Mutating a minibinder against ApaG

The target was the Co2+/Mg2+ efflux protein ApaG from Deinococcales.

Target sequence: MPEDFEITVHTQYLPERSSENHFVFVYFIRIENRGQETAQLLERHWLINDGEGRSMEVHGAGVVGEQPRFAPGGVFEYNSSVAVNSTPGVMRGTYTFALEGGERFEVLIPPFALRLPENLRELN

Starting binder sequence: SPDEKFKAYVGVFELLWANLSPSYRKEILSKFFKIRKKFKEAKTDEEKEEAIEDLKKLNLELI

In silico complex, binder last:
């Protein structure tokens, strides 16, 4: 059930992949099933806002081409990347899971910022 | 420049692609090669921008 899943996100700015009006980030996600029911991650949904209020929306099957099944205590970790044209941005979204019986539920992903490290902001 | 912009989004593609499962990677790489061919064969900046938008949409699909 939704309250049984813990989702942790960390981000990192990639200056070597970035340029003027093109800011690239890696985000690292850890998903843990703390409940007693097996569930399968089926879909993801992202809403991505940049520093000027422009949005991108993502709907897709699984994560990184996988639909991991989470037994009780199961953990899945992955990373991915995103580029925005303006900072700071924010990402938020949901994962859709299914229980073995086919019941579906959504888990909220904690919103996280897409922002430059302090030292790079001072160059302006 | 469209060439610099395309290169930047290719960089994003490479990051996204590297983390995909093997069978999904193959499917996605095929889509990427079609987009790269479209960019290389483009005769105008408008046609180049169209290929750039295709690559952005492919990258968005992988986020």
């Amino acid at each position: 059930m939704p309250e049984d899943f813990e989702i942790t996100v960390h981000t990192q700015y990639l200056p070597e992949r970035s340029s003027e009006n093109h800011f690239v980030f890696v985000y690292f996600i850890r998903i843990e099933n703390r409940g007693q029911e097996t569930a399968q991650l089926l879909e993801r949904h992202w809403l991505i806002n940049d520093g000027e209020g422009r949005s991108m929306e993502v709907h897709g099957a699984g994560v990184v081409g996988e639909q991991p099944r989470f037994a009780p205590g199961g953990v899945f970790e992955y990373n991915s990347s995103v580029a925005v044209n303006s900072t700071p941005g924010v990402m938020r979204g949901t994962y859709t899971f299914a229980l073995e019986g086919g019941e579906r539920f959504e888990v909220l992903i904690p919103p996280f910022a897409l922002r430059l490290p302090e030292n790079l902001r001072e160059l302006n | 420049s469209p060439d610099e912009k395309f290169k930047a989004y290719v960089g994003v593609f490479e990051l996204l692609w590297a983390n995909l499962s093997p069978s999904y990677r193959k499917e996605i790489l095929s889509k990427f090669f079609k987009i790269r061919k479209k960019f290389k064969e483009a005769k105008t900046d408008e046609e180049k921008e169209e290929a750039i938008e295709d690559l952005k949409k492919l990258n968005l699909e992988l986020i």

Nothing was measured at the bench; all structures and effects on binding are computed predictions.

Trial 1. The binder received W17→Y, S30→P and L60→K. W17 and S30 had no lasting contact with the target, while L60, in helix 3, lay against the target's M56 and V58. Predicted affinity was higher, and this variant became the working design. K60 kept that packing and added a hydrogen bond to the backbone of target E57, while binder I63 also reached M56 and V58. Lysine plausibly fits because its hydrocarbon stem can pack while its amine donates a hydrogen bond, though the other mutations may have contributed.

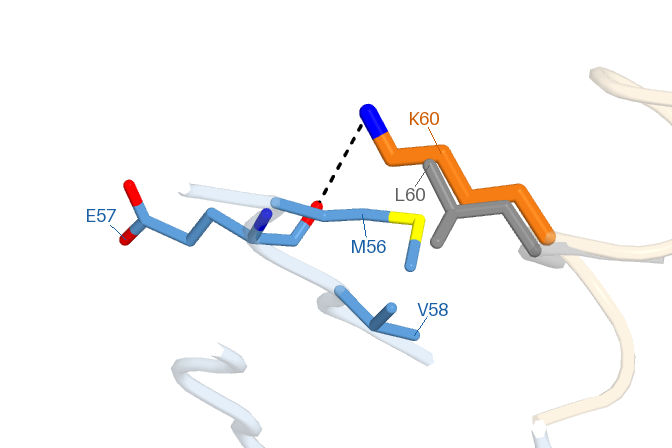
L60→K beside target M56, E57 and V58, with the old side chain gray, the new one orange and target residues blue. Throughout, dashed lines are the polar contacts of just the one model drawn; the text follows the consensus of the predictions, so the two can differ.

Trial 2. Next came V12→I, L20→F and E61→L. V12 had grazed the target's H22, V24 and A83, L20 had rested on its V64, and the backbone of E61 had hydrogen-bonded to its R44. Predicted binding was much weaker. I12 packed against H22 and V24, F20 extended to target G65, and L61 kept the backbone bond. However, binder S21 lost its hydrogen bonds to target V64 and G65 and its contact with E66. The bulky ring next door may have displaced it.

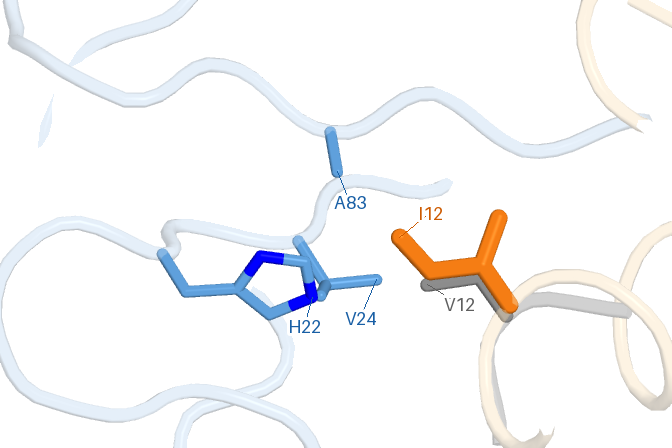
V12→I with target H22, V24 and A83.

Trial 3. This trial combined A8→G, K60→E and L62→H. A8 had touched the target's H22, K60 its M56–V58 strand, and L62, faintly, its R44 and S80. The set was predicted to be strongly deleterious, and no reliable binding arrangement emerged. Glycine tends to destabilize helices, and glutamate at 60 would replace a hydrogen-bond donor with a negative charge near target E57. Either could have mattered.

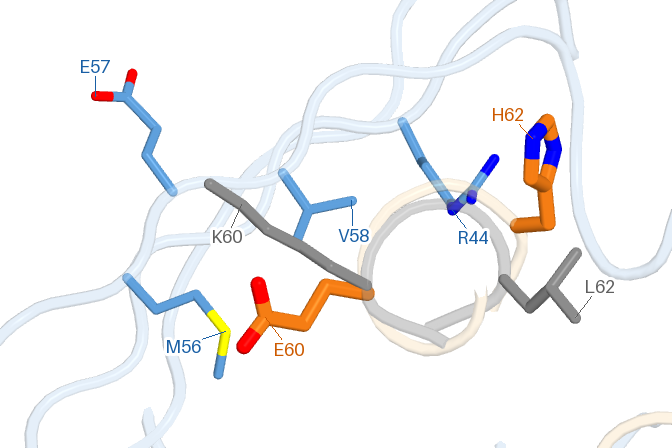
K60→E and L62→H overlaid on the working design's pose, with target R44, M56, E57 and V58.

Trial 4. A8→Y and K60→M, at the contacts with target H22 and M56–V58, were joined by I63→W. The binder's terminal I63 had nestled among the target's Y27, I48, M56, V58 and V82, its backbone bonded to R44. Predicted affinity was far lower, and the binder could not be placed with confidence. Tryptophan may have been too large for that hydrophobic patch, and methionine lacks lysine's amine.

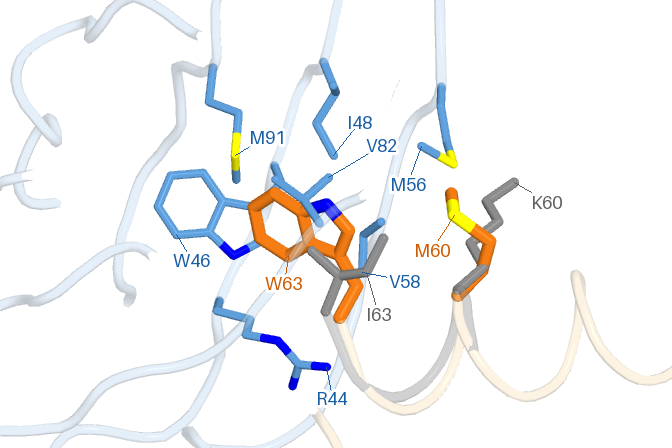
I63→W and K60→M overlaid on the working design's pose, with target R44, W46, I48, M56, V58, V82 and M91.

Trial 5. The mutations were K5→E, E46→K and E61→M. Of the old residues, only E61 had a consistent contact, through its backbone to the target's R44. Together they were predicted to be very damaging, leaving the binding mode uncertain. The contacts do not explain this, since methionine could in principle make the same backbone bond.

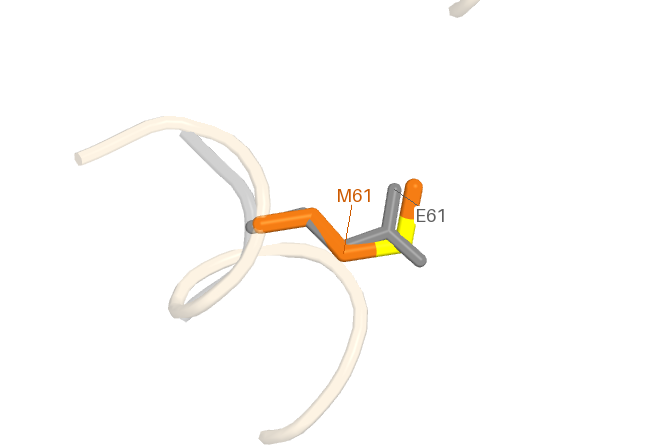
E61→M overlaid on the working design's pose, with no target residue near enough to show.

Trial 6. Here L16→N accompanied K60→G and L62→F. L16, in helix 1, had leaned on the target's S81, K60 had held its M56–V58 strand, and L62 had skimmed its R44 and S80. Predicted binding was greatly reduced. N16 hydrogen-bonded to S80 and S81, and the backbone of F62 to S80, but G60 made no stable contact. Helix 1 also rearranged its contacts: A8 left target H22 for R17, and L15 left target L14 and R17. These losses probably outweighed the new bonds.

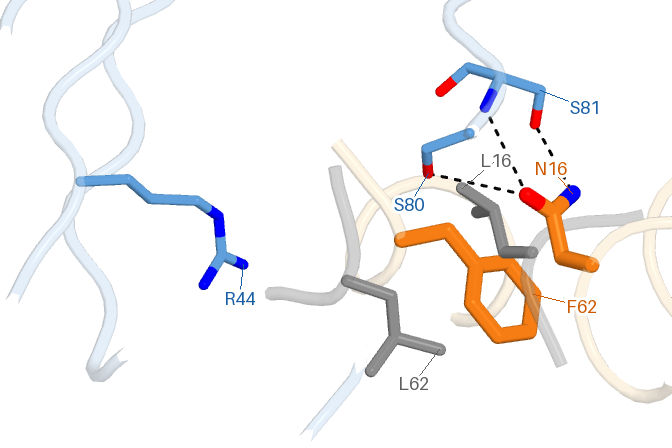
L16→N and L62→F with target R44, S80 and S81.

Trial 7. L15→V, L20→I and S21→A altered helix 1 and the following loop. L15 had contacted the target's L14, R17 and S81, and L20 its V64; S21 had hydrogen-bonded to V64 and G65 and touched E66. Predicted binding was weaker. The packing partners stayed the same, as did the backbone pairing with V64, but A21 did not bond to G65, and binder N19 lost its bond to the backbone of target N79. Removing the serine hydroxyl is a likely part of the cost.

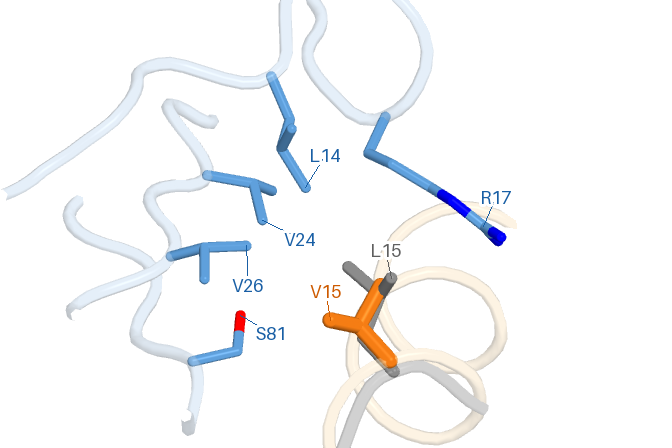
L15→V with target L14, R17, V24, V26 and S81.

Trial 8. A8→N and L20→F changed the residues lying on target H22 and V64, and I63→T changed the one in the hydrophobic patch around target Y27, I48 and V82. Predicted affinity fell sharply, with no dependable model of the complex. The smaller, more polar threonine would probably cover that patch poorly, although F20, also present in trial 2, was another suspect.

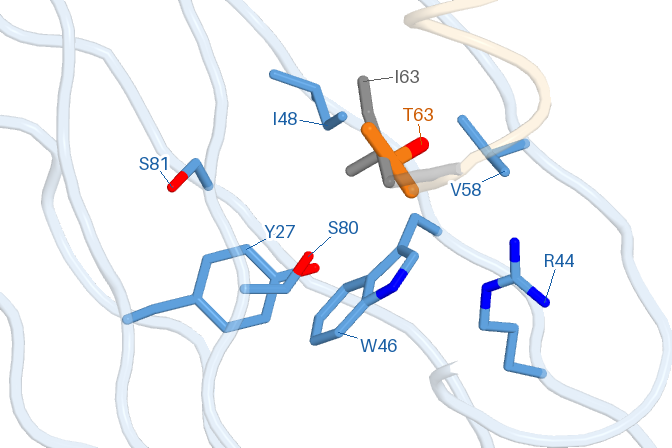
I63→T overlaid on the working design's pose, with target Y27, R44, W46, I48, V58, S80 and S81.

Trial 9. The binder took L20→K, Y24→S and L62→Q. L20 and Y24 had covered the target's V64 and G65, respectively, and L62 had sat at the fringe of its R44 and S80. The combination was predicted to be severely deleterious, and no convincing docked structure resulted. A charge at 20 and a small polar residue at 24 may have stripped the nonpolar cover from that target loop.

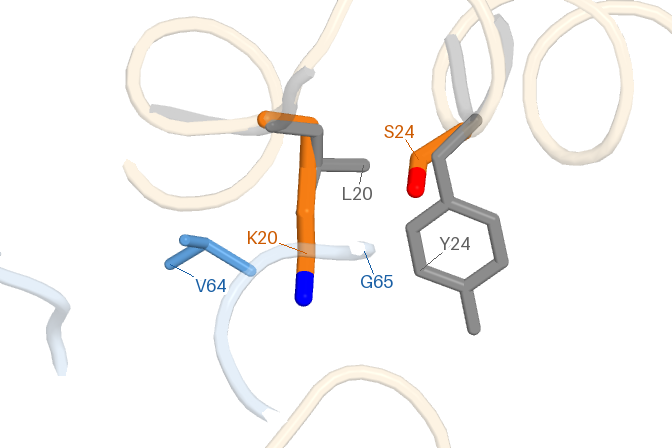
Y24→S and L20→K overlaid on the working design's pose, with target V64 and G65.

Trial 10. E14→D was tested with E61→Y and L62→Y. E14 had only brushed the target's R17, while E61's backbone had bonded to its R44, with L62 loosely alongside. Predicted binding was far weaker, and the binder's position was unresolved. Adjacent aromatic rings might have crowded the end of helix 3, and aspartate favors helices less than glutamate does.

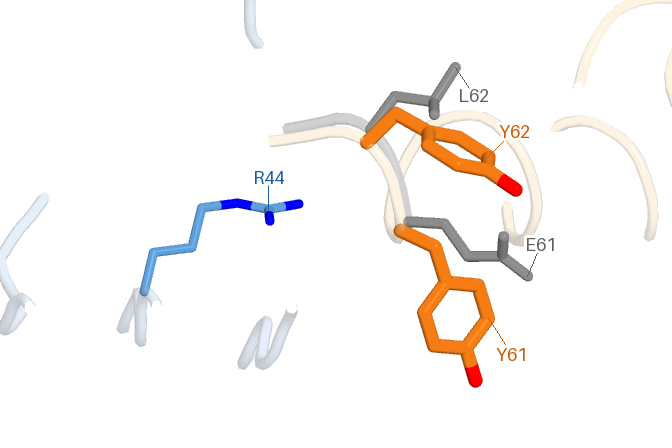
E61→Y and L62→Y overlaid on the working design's pose, with target R44.

Trial 11. This variant carried Y9→I, L15→M and Y24→R. Y9 had packed against the target's H22, L15 against its L14, R17 and S81, and Y24 against its G65. The changes were predicted to be highly damaging and yielded no trustworthy pose. Both aromatic contacts were replaced while leucine gave way to a more flexible chain, so the cause could not be narrowed down.

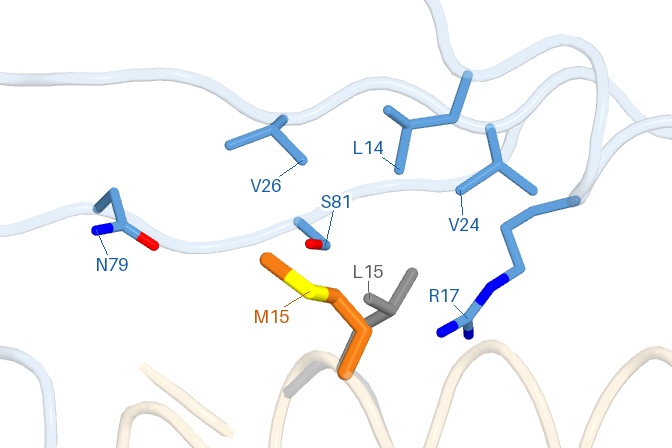
L15→M overlaid on the working design's pose, with target L14, R17, V24, V26, N79 and S81.

Trial 12. L16→N was combined with N59→I and L62→T. L16 had rested on the target's S81, N59 had no persistent partner, and L62 had been marginal at target R44 and S80. Predicted binding was improved, making this the working design. N16 hydrogen-bonded to S80 and S81, including the latter's backbone, and still packed on S81. The backbone of T62 bonded to S80, while I59 stayed off the interface. Binder L15 lost contact with target L14 and S81, and binder N19 its packing on target N79. An amide probably suits these serines better than leucine does. Trial 6 had also included N16, but with different companions, among them the loss of K60.

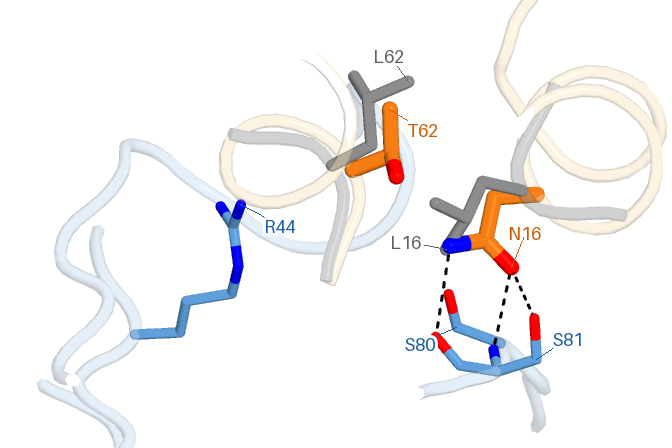
L16→N and L62→T with target R44, S80 and S81.

Trial 13. L15→E, E61→H and I63→A followed. L15 now touched the target's R17, I63 packed on its Y27 and V82, and the backbones of E61 and I63 bonded to its R44. Predicted affinity was much lower, without a credible bound arrangement. Alanine would leave most of the hydrophobic patch uncovered, and any attraction between E15 and R17 apparently did not compensate.

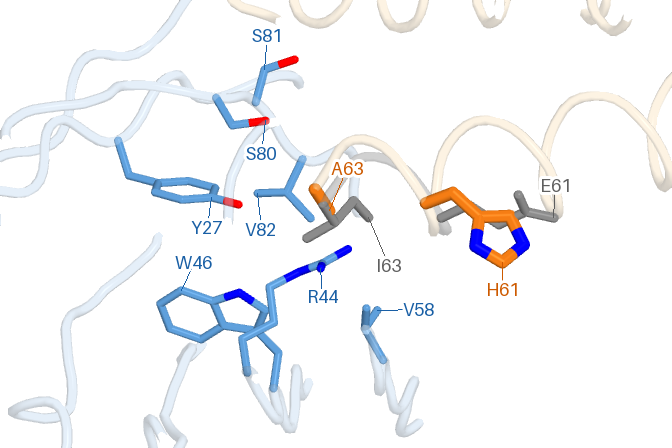
I63→A and E61→H with target Y27, R44, W46, V58, S80, S81 and V82.

Trial 14. The mutations were Y24→L, F33→E and E46→K. Y24, in helix 2, had lain over the target's G65, and the others had no regular target contact. The set was predicted to be roughly neutral and was not carried forward. L24 still covered G65, although binder S21 lost contact with target E66, and binder I63 with target V82. A sizeable nonpolar side chain may therefore suffice at 24. Tolerance of K46 here also suggested that trial 5 owed more to its other mutations.

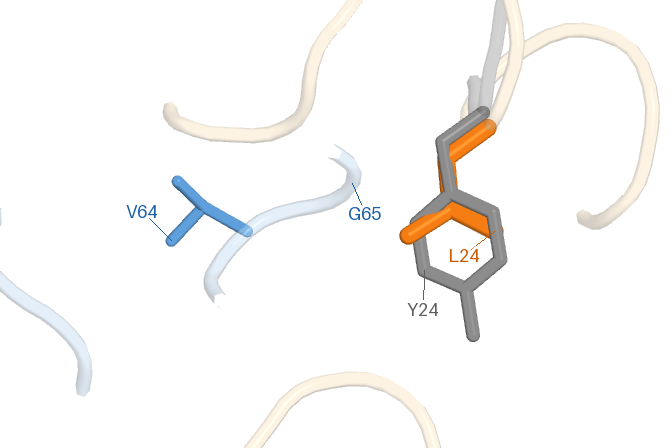
Y24→L with target V64 and G65.

Trial 15. L15→F and L20→F replaced the leucines on target R17 and V64, and T62→S changed the residue whose backbone bonded to target S80. Predicted binding was drastically reduced, and no pose could be assigned with confidence. The rings may have been too bulky. F20 had accompanied a large predicted loss each time it appeared, though never alone.

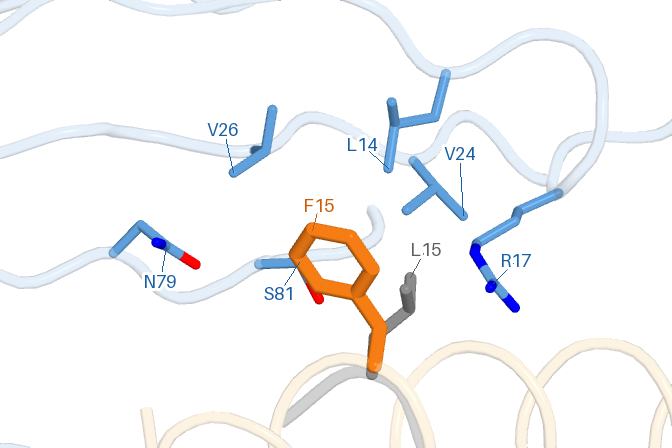
L15→F with target L14, R17, V24, V26, N79 and S81.

Trial 16. Y9→F, L15→A and N19→S all lay in helix 1, where the old residues had met the target's H22, R17 and N79, respectively, the last through a hydrogen bond. The trio was predicted to be strongly deleterious. Yet each position kept its partner, S19 added a bond to the N79 backbone, and only binder I63's contact with target V82 disappeared. The contacts explain little, though the smaller side chains may have buried less surface.

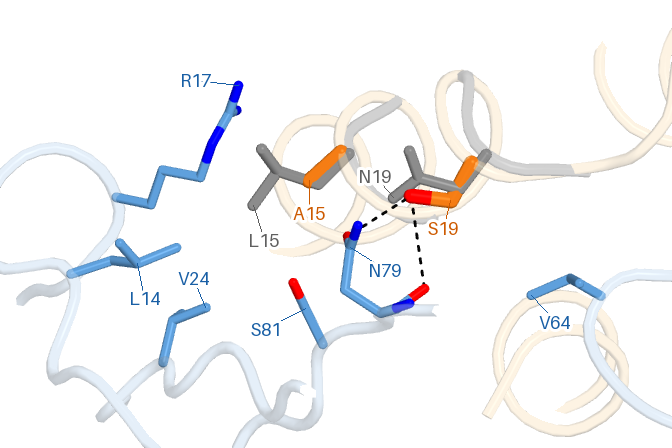
N19→S and L15→A with target L14, R17, V24, V64, N79 and S81.

Trial 17. L15→Q, K60→I and T62→S changed the residues contacting the target's R17, M56–V58 strand and S80, respectively. Predicted binding was much weaker. Q15 gained a hydrogen bond to R17, but I60 kept only the packing, without the bond to target E57, and S62 lost the bond to S80. Binder I63 traded its packing on target Y27 for backbone bonds to Y27 and W46. A less secure seat for the end of helix 3 was a plausible cause.

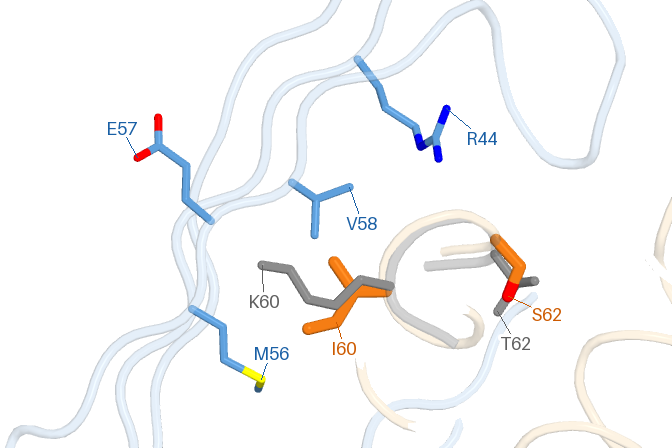
K60→I and T62→S with target R44, M56, E57 and V58.

The best design overall came from trial 12 and carried L16→N, W17→Y, S30→P, N59→I, L60→K and L62→T. Its predicted affinity was far higher than that of the starting binder, and its interface was modelled with confidence.

Final binder sequence: SPDEKFKAYVGVFELNYANLSPSYRKEILPKFFKIRKKFKEAKTDEEKEEAIEDLKKLIKETI

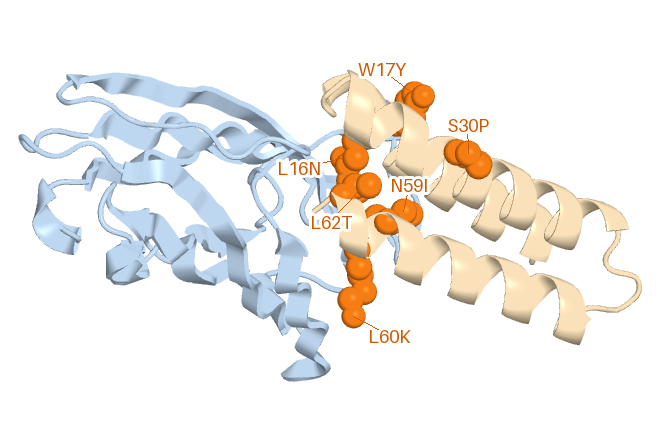
The final complex, with the target pale blue, the binder pale orange and side chains that differ from the start as orange spheres.

Because mutations always came in groups, the preferences at individual positions are inferences. At the binder's C-terminal end, the predictions favored lysine at 60, packing on target M56 and V58 and bonding to the E57 backbone, and a medium-sized hydrophobic isoleucine at 63 against target Y27 and V82. Between them, E61 and T62 offered backbone hydrogen bonds to target R44 and S80. Every variant that replaced E61 had much weaker predicted binding, for reasons the contacts left unclear.

Along binder helix 1, the predictions favored A8 and Y9 against target H22, V12 against target V24, and the G11 backbone and leucine at 15 against target R17. Asparagines at 16 and 19 supplied polar partners for the target's N79–S81 strand. At the target's V64–E66 loop, they favored leucine at 20, a hydrogen-bonding serine at 21 and a substantial nonpolar surface, tyrosine or leucine, at 24.

The predictions argued against phenylalanine at 20, against replacing L15 or K60, and against making I63 much larger, smaller or more polar. New hydrogen bonds were no guarantee of stronger predicted binding; the favored designs added them while keeping the packing at positions 20, 60 and 63.